Mutating a minibinder against a phosphotransferase enzyme IIB

The target was the lichenan-specific enzyme IIB component of a bacterial phosphotransferase system (PTS).

Target sequence: MKILLVCAGGMSTSLVMKKIRAAFGEDEADWSVNADSVENLEQIIDDYDVVLLGPQIGYKKNQLLEMAKEKNKPLDVINSMDYGMGNGINILKQIKKMINK

Starting binder sequence: SRRQLRALRRLLRTFERVERELNRRGGASELVLAHLADYIAGLRHFISDFEARGEVDQEQLRELIDVLYLFFAMHGLLDNPELRRAFREARRAQ

Predicted structure:
């Protein structure tokens, strides 16, 4: 699984990515998490399996969801409480639900 | 509207003031400071888009204000009366 986090700034995204990676077990041994800006999303989305928006740009979800659906890429906003607390375990659970439909 | 834009600019200035105070005092976690910087950047981008278009989607504005409010609430930062006034003004202008 290749996971993309989309952000406005990037300062907290590095810390949140560390928390998600720390939650990886043996089942996620070949998974990766990368971050990029919303401006690059359409160009790079094909390189990823699942897309998560930071809550600070969550208001763009409906705008981006149509493009993501056309490309068959799950897209949703990270739960605001989990993001704010850096709860990598819960964010990983959210990611797994998004890909397991 | 101009009233909404003024309220958002006040909110942004208040966020920036809170950020400076937290950095000056120390003691705030790395995660809180990093989130605050990113929420400031997000609000600034929203205001810039509002200024360029001359209008704003009211549901997007409400969602952004609610996300910002939740951040300050979860980290115990709403004890600041200037911040509470700024949020009240931004919500009332909707």
């Amino acid at each position: 699984m290749k996971i993309l986090l989309v952000c406005a700034g990037g300062m907290s995204t590095s810390l949140v990515m560390k928390k998600i990676r720390a939650a990886f077990g043996e089942d996620e041994a070949d998974w990766s998490v990368n971050a990029d800006s919303v401006e690059n999303l359409e160009q790079i989305i094909d390189d990823y399996d699942v897309v998560l928006l930071g809550p600070q740009i969550g208001y763009k979800k409906n705008q981006l969801l149509e493009m993501a659906k056309e490309k068959n890429k799950p897209l949703d906003v990270i739960n605001s409480m989990d993001y704010g607390m850096g709860n990598g375990i819960n964010i990983l659970k959210q990611i797994k639900k998004m890909i397991n439909k | 509207s101009r009233r909404q834009l003024r309220a958002l600019r006040r909110l942004l200035r208040t966020f920036e003031r809170v950020e400076r105070e937290l950095n000056r005092r120390g003691g705030a976690s790395e995660l809180v400071l990093a989130h605050l910087a990113d929420y400031i950047a997000g609000l600034r981008h929203f205001i810039s888009d509002f200024e360029a278009r001359g209008e704003v989607d009211q549901e997007q504005l409400r969602e952004l204000i609610d996300v910002l409010y939740l951040f300050f609430a979860m980290h115990g930062l709403l004890d600041n009366p200037e911040l509470r006034r700024a949020f009240r003004e931004a919500r009332r202008a909707q």

All structures and binding effects described here were predicted by computer, and none was measured in a laboratory.

Design 1. The starting binder received Tyr39→Glu and His45→Asn in helix 2 and Val67→Ile in helix 3. Tyr39 had rested against the target's Gln56 and Val67 against its Pro55, while His45 had only grazed its Ala8. The variant's predicted affinity came out behind that of the start, which remained the best design so far. No reliable binding arrangement emerged. Trading an aromatic ring for a charge, or crowding Pro55, could have been responsible.

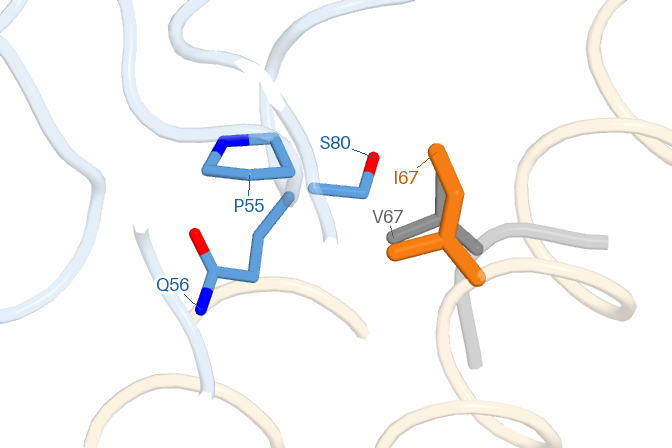
Val67→Ile near target Pro55, Gln56 and Ser80, with the old side chain gray, the new one orange and the target's residues blue. Each close-up shows one of several predicted models, with close polar atoms joined by dashes; some don't hold up in repeat predictions, and the text doesn't count them.

Design 2. Next came Gly42→Phe in helix 2, with Gln60→Glu and Met74→Gln in helix 3. Gly42 had brushed the target's Ala8, Gln60 had lain against its Tyr59, and Met74 against its Met81 and Gly84. We would expect this variant to bind more weakly than the best design so far, and it was dropped. Its placement was uncertain, so the added bulk, added charge and lost hydrophobic surface all remained suspects.

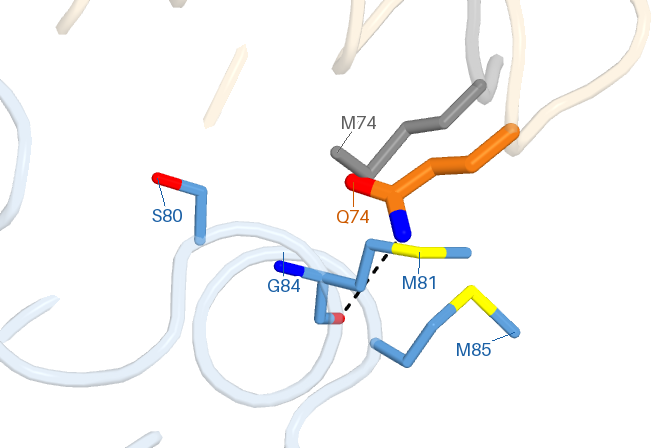
Met74→Gln beside target Ser80, Met81, Gly84 and Met85.

Design 3. Glu30→Lys reversed a helix 2 charge that had touched the target's Leu15, and Leu64→Met altered a helix 3 contact with its Tyr59. The computed effect on binding, judged against the best design so far, was a reduction. Met64 still met Tyr59, but Lys30 found no lasting partner, and the binder's His75 lost its hydrogen bond to the backbone of target Gly84. Those losses may explain why the pair was not kept.

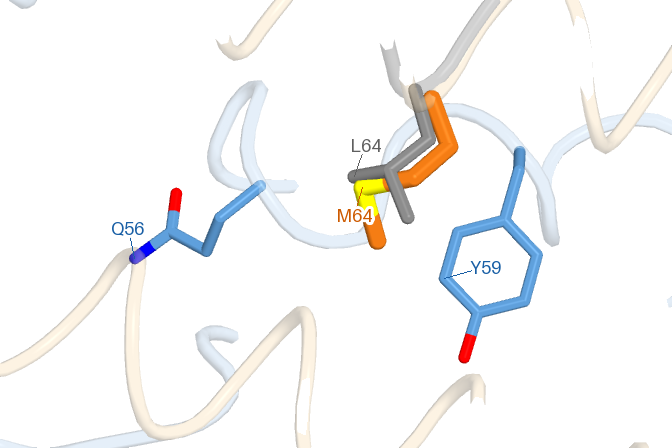
Leu64→Met beside target Gln56 and Tyr59.

Design 4. Leu64→Asp was made alone, replacing the leucine that lay against the target's Tyr59. When introduced into this binder, it was predicted to impair binding severely, and it was discarded. The complex could not be modelled with confidence. A carboxylate is costly to remove from water and offers little to an aromatic ring, so position 64 probably needed a nonpolar side chain.

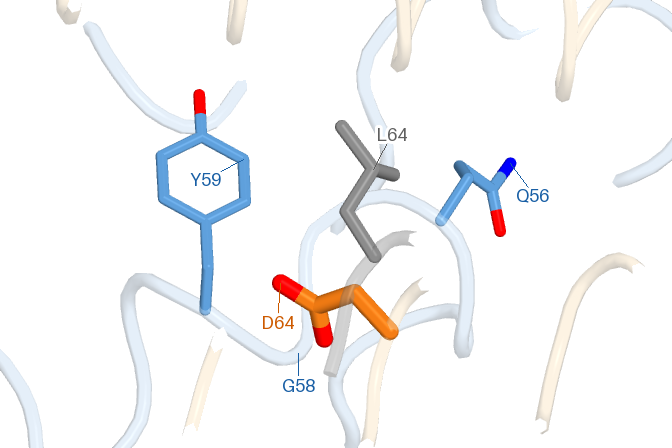
Leu64→Asp near target Gln56, Gly58 and Tyr59.

Design 5. Tyr39→Leu and Met74→Ile changed the residues facing the target's Gln56 and its Met81 and Gly84, respectively. Essentially no effect on affinity was expected, and the starting binder stayed in place. Leu39 made no stable contact and Leu64 left target Tyr59, but Ile74 met the target's Met81 and Met85, and the binder's His45 gained a hydrogen bond to target Glu39. Gains and losses may have cancelled.

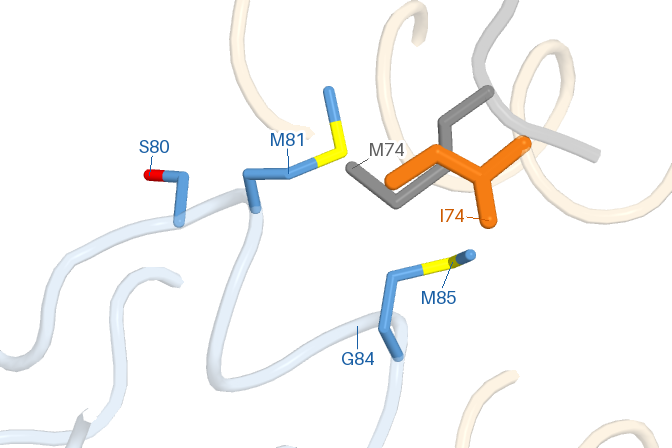
Met74→Ile beside target Ser80, Met81, Gly84 and Met85.

Design 6. Glu30→Phe, His35→Tyr and Asp38→His all fell in helix 2. Glu30 had touched the target's Leu15, and His35 had hydrogen-bonded to its Ser12 and the backbone of Tyr83 and Gly84. Asp38 had bonded to the target's Ser12 side chain and its backbone from Gly10 to Ser12. This binder was predicted to stick far worse than the best design so far, and was abandoned. No credible complex formed. A carboxylate suits a row of backbone NH groups, making the loss of Asp38 a plausible, though not isolated, cause.

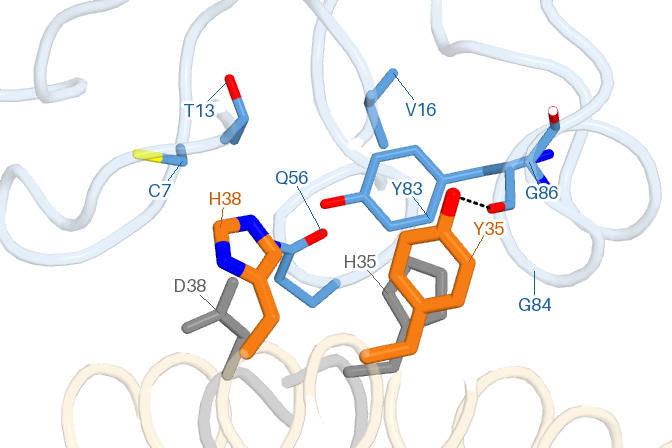
Asp38→His and His35→Tyr among target Thr13, Val16, Gln56, Tyr83 and Gly84.

Design 7. His35→Met was combined with Phe46→Tyr and Leu70→Ala. His35 had bonded to the target's Ser12, Tyr83 and Gly84, Phe46 in helix 2 had met its Tyr59, and Leu70 in helix 3 had skimmed its Ser80 and Met81. The modelled affinity fell behind that of the best design so far, so nothing was retained. Met35 touched Ser12 and Tyr83 without hydrogen bonds, Tyr46 stayed on Tyr59, and Ala70 lost touch. Contacts had apparently been surrendered with nothing gained in exchange.

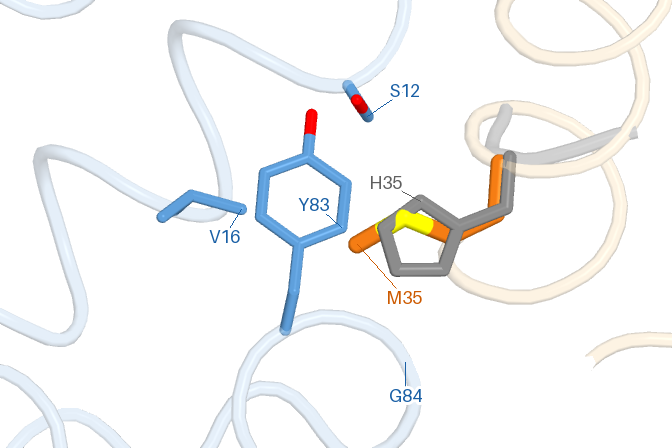
His35→Met beside target Ser12, Val16, Tyr83 and Gly84.

Design 8. Leu31→Val and Tyr39→Phe each trimmed a helix 2 side chain. Leu31 had spanned the target's Leu15 and Met85, and Tyr39 had met its Gln56. We would expect weaker binding than for the best design so far, and both were dropped. Phe39 kept its contact, but Val31 reached only Leu15. The binder also lost the contact of Glu30 and the bonds from His35 to the target backbone, suggesting that the shorter valine may have unsettled its neighbours.

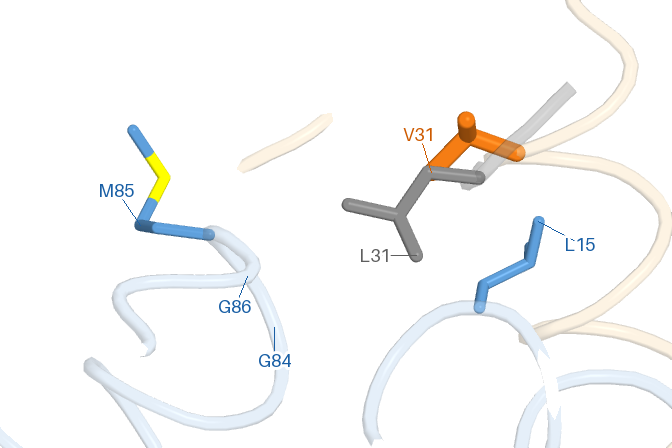
Leu31→Val near target Leu15, Gly84, Met85 and Gly86.

Design 9. Gln60→Arg alone replaced the neutral amide lying against the target's Tyr59. Its predicted effect on binding was a reduction relative to the best design so far, so Gln60 stayed. The binder had no well-defined position on the target. Arginine can stack on tyrosine, but its length or charge may have been unwelcome here, with the target's Lys60 next to that ring in sequence.

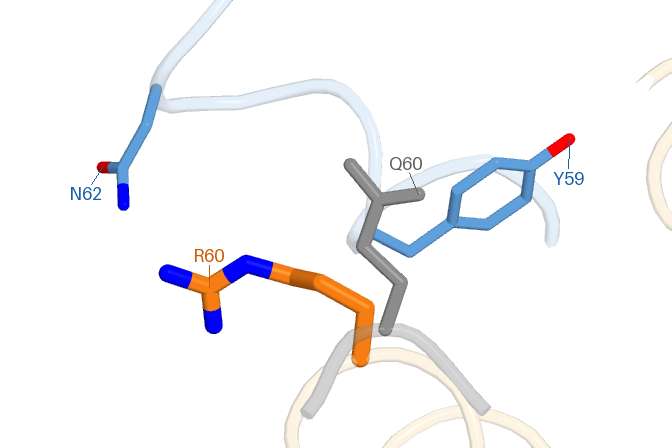
Gln60→Arg near target Tyr59 and Asn62.

Design 10. Met74→His put a polar ring where methionine had touched the target's Met81 and Gly84. In this binder it was predicted to impair binding, and it was set aside. His74 contacted target Met81 and Met85, but the binder's Asp38 and His75 lost their bonds to the backbone of target Gly10 and Gly84, respectively. This methionine-rich patch seemed to prefer a nonpolar partner, consistent with the tolerated isoleucine in design 5.

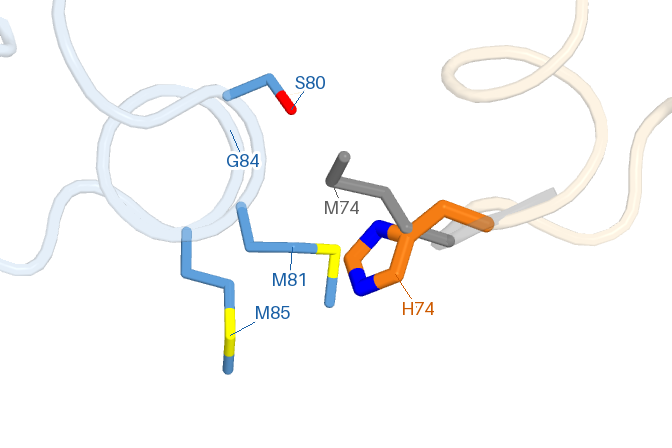
Met74→His beside target Ser80, Met81, Gly84 and Met85.

Design 11. His35→Thr and Leu64→Val shrank two side chains, the first previously bonded to the target's Ser12, Tyr83 and Gly84, the second resting on its Tyr59. The expected effect on affinity was beneficial, and this became the best design so far. Thr35 touched only Tyr83, and Val64 kept Tyr59. The binder's Asp38 and Tyr39 now engaged Tyr83 too, and its His45 bonded to target Glu39, although Ala34 left target Met11 and Ser12 and Asp38 left Gly9. Smaller residues may have let the helices settle differently, but neither mutation could be credited alone.

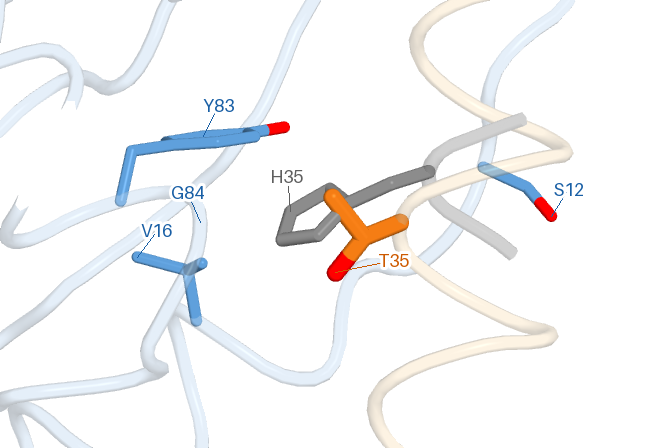
His35→Thr beside target Ser12, Val16, Tyr83 and Gly84.

Design 12. Arg53→Asn removed a helix 2 positive charge near the target's Lys60, and His75→Phe replaced the helix 3 residue bonded to the backbone of its Gly84. This binder was predicted to stick much worse than the best design so far, and was rejected. No dependable complex was obtained. Relieving repulsion should ordinarily help, so suspicion fell on phenylalanine, which has no hydrogen-bonding group, although the two were not separated.

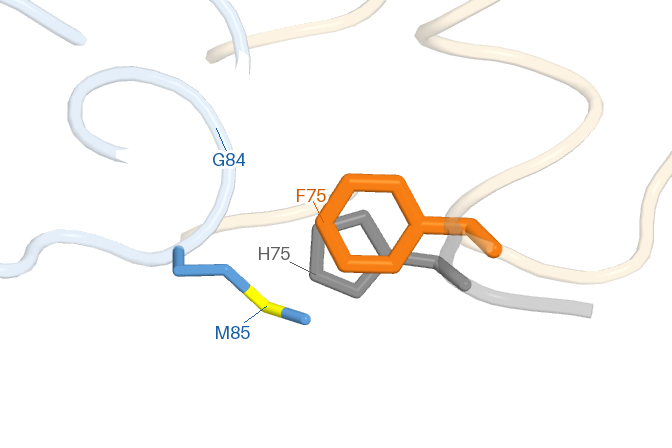
His75→Phe beside target Gly84 and Met85.

Design 13. Met74→Gln was now made alone, at a point when Met74 touched the target's Met81, Gly84 and Met85. The predicted affinity trailed that of the best design so far, and methionine was retained. Gln74 touched both target methionines and bonded to the backbone of Met81, while the binder's Tyr39 left target Tyr83. The new hydrogen bond probably did not repay the cost of placing an amide against a greasy surface.

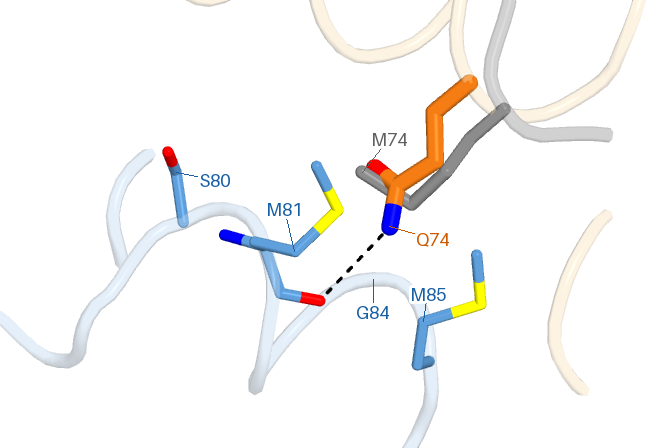
Met74→Gln beside target Ser80, Met81, Gly84 and Met85.

Design 14. Gly42→Glu, Val64→Leu and Val67→Ser were made together. Gly42 had only skirted the target's Ala8 and Gln56, Val64 had met its Tyr59, and Val67 its Pro55. We would expect stronger binding than for the best design so far, and all three were carried forward. The binder shifted, with Glu42 lying along target Gln56, Ile57 and Tyr59 and hydrogen-bonding to Tyr59. Leu64 kept Tyr59, while Ser67 only brushed Pro55. The binder's Leu31 exchanged target Met85 for Ser12, Val16 and Gly84, and its Asp38 and Tyr39 released Tyr83. Glu42 plausibly filled unused space, though its contribution was not isolated.

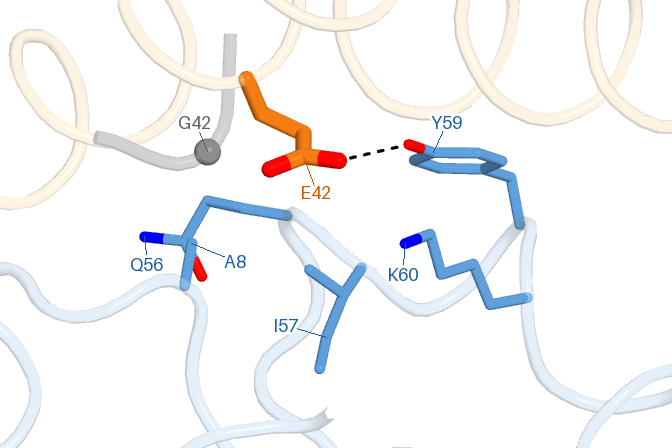
Gly42→Glu among target Ala8, Gln56, Ile57, Tyr59 and Lys60.

Design 15. Glu42→Leu and Gln60→Glu changed two partners of the target's Tyr59. Glu42 had hydrogen-bonded to it, and Gln60 had touched it while bonding to target Gln63. The computed effect on binding was a large reduction against the best design so far, and the pair was discarded. The model gave no trustworthy arrangement. Leucine could not replace the glutamate's hydrogen bond, and a charge at position 60 may have added to the damage.

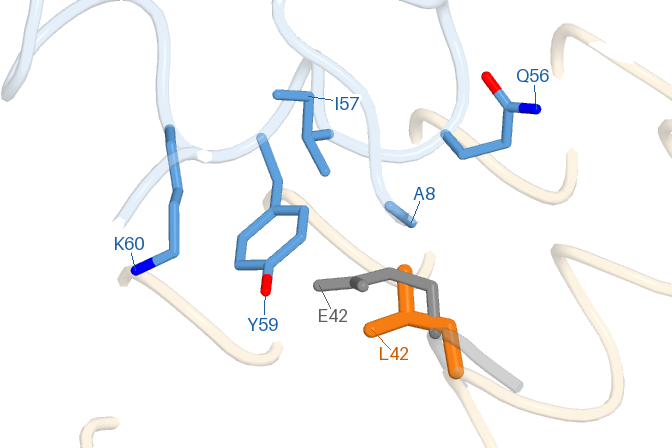
Glu42→Leu among target Ala8, Gln56, Ile57, Tyr59 and Lys60.

Design 16. Ala41→Lys lengthened a helix 2 residue that had made no consistent contact with the target. When introduced into this binder, it was predicted to improve binding, giving a new best design so far. Lys41 hydrogen-bonded to the backbone of target Gly9. As the only mutation it earned the credit, probably because its long side chain carried an amino group to a loop carbonyl beyond alanine's reach.

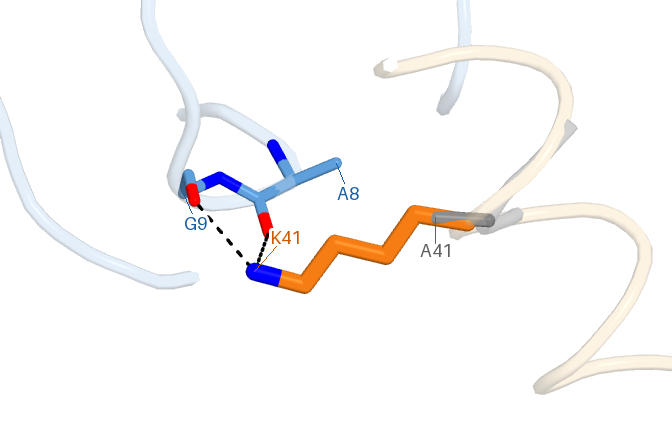
Ala41→Lys beside target Ala8 and Gly9.

Design 17. Thr35→Gln and Gln60→Asp altered the residues touching the target's Tyr83 and its Tyr59 and Gln63, respectively. The expected effect on affinity was detrimental relative to the best design so far, and neither was kept. Gln35 touched target Ser12, Tyr83 and Gly84 and bonded to the Tyr83 backbone, and the binder's Met74 and His75 gained contacts around target Met85. However, Asp60 lost the bond to Gln63, and the binder's Leu31 left Ser12, Val16 and Gly84. The larger residue at 35 may have displaced Leu31.

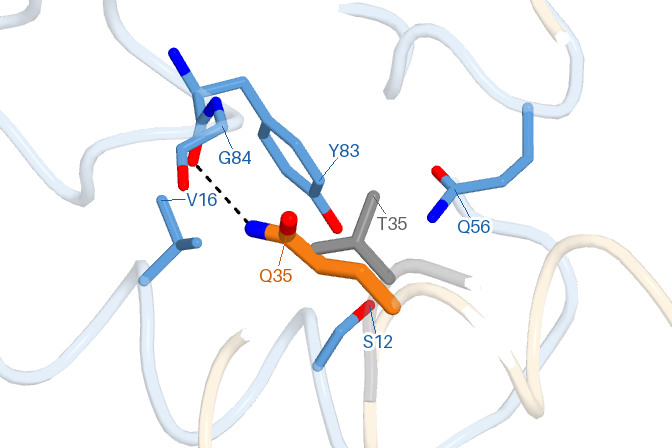
Thr35→Gln among target Ser12, Val16, Gln56, Tyr83 and Gly84.

Design 18. Leu31→Tyr and Leu64→Ile replaced one leucine nestled among the target's Ser12, Leu15, Val16 and Gly84 and another against its Tyr59. This binder was predicted to stick far worse than the best design so far, and was dropped. It could not be placed reliably. Since a similarly branched valine had been tolerated at 64, crowding by Tyr31 seemed the likelier cause.

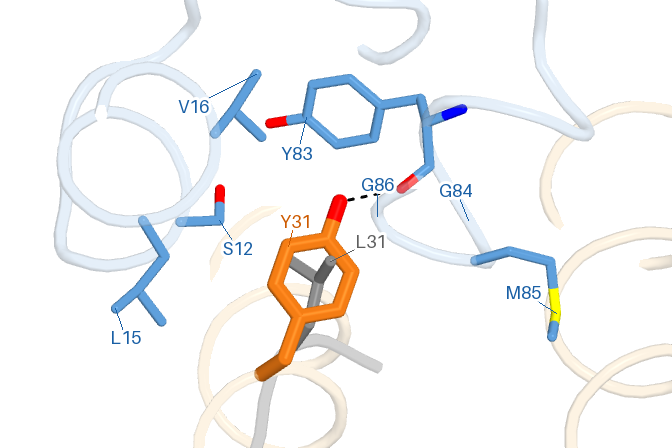
Leu31→Tyr among target Ser12, Leu15, Val16, Tyr83, Gly84 and Met85.

Design 19. Leu31→Met, Tyr39→Glu and Glu42→Val all lay in helix 2. Leu31 had occupied the site by the target's Leu15 and Val16, Tyr39 had covered its Pro55 and Gln56, and Glu42 had bonded to its Tyr59. The predicted affinity came out far behind that of the best design so far, so the mutations were not kept. With no convincing complex to inspect, the loss of the ring and the hydrogen bond was only a likely explanation.

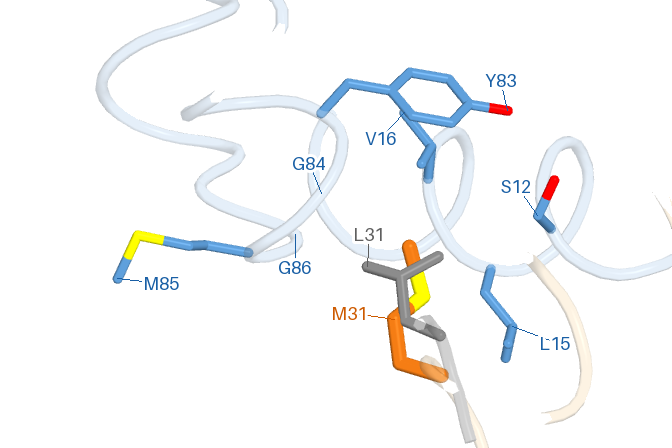
Leu31→Met among target Ser12, Leu15, Val16, Tyr83, Gly84 and Met85.

The best design overall was design 16, with a confidently modelled interface and far better predicted binding than the start. It carried His35→Thr, Ala41→Lys, Gly42→Glu and Val67→Ser, with position 64 back at leucine.

Final binder sequence: SRRQLRALRRLLRTFERVERELNRRGGASELVLATLADYIKELRHFISDFEARGEVDQEQLRELIDSLYLFFAMHGLLDNPELRRAFREARRAQ

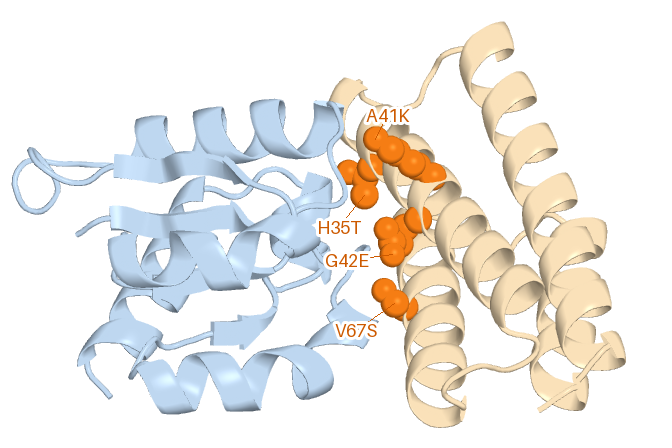
The whole final complex, with the target pale blue, the binder pale orange and the side chains that differ from the start shown as orange spheres.

The predictions favored a binder that met the target's Gly9 to Ser12 stretch with polar groups from helix 2: Asp38 bonding to Ser12, and Lys41 reaching the Gly9 backbone. Around the target's Tyr59, they favored Glu42 as a hydrogen-bond partner, nonpolar Phe46 and Leu64 against the ring, and neutral Gln60, which also bonded to target Gln63. Tyr39 covered the target's Pro55 and Gln56, and in the final model the small Ser67 bonded to the Pro55 backbone.

At the other end, they favored Leu31 against the target's Leu15 and Val16, a compact Thr35 by its Tyr83, nonpolar Met74 on its Met81, and His75 beside its Gly84. Single mutations argued against aspartate at 64, arginine at 60, and histidine or glutamine at 74. Combined mutations suggested, less firmly, avoiding replacement of Leu31, Asp38 or His75, acidic residues at 39 or 60, and hydrophobic residues at 42. An added hydrogen bond was not always enough: the predictions favored it when the side chain also suited the surface around it.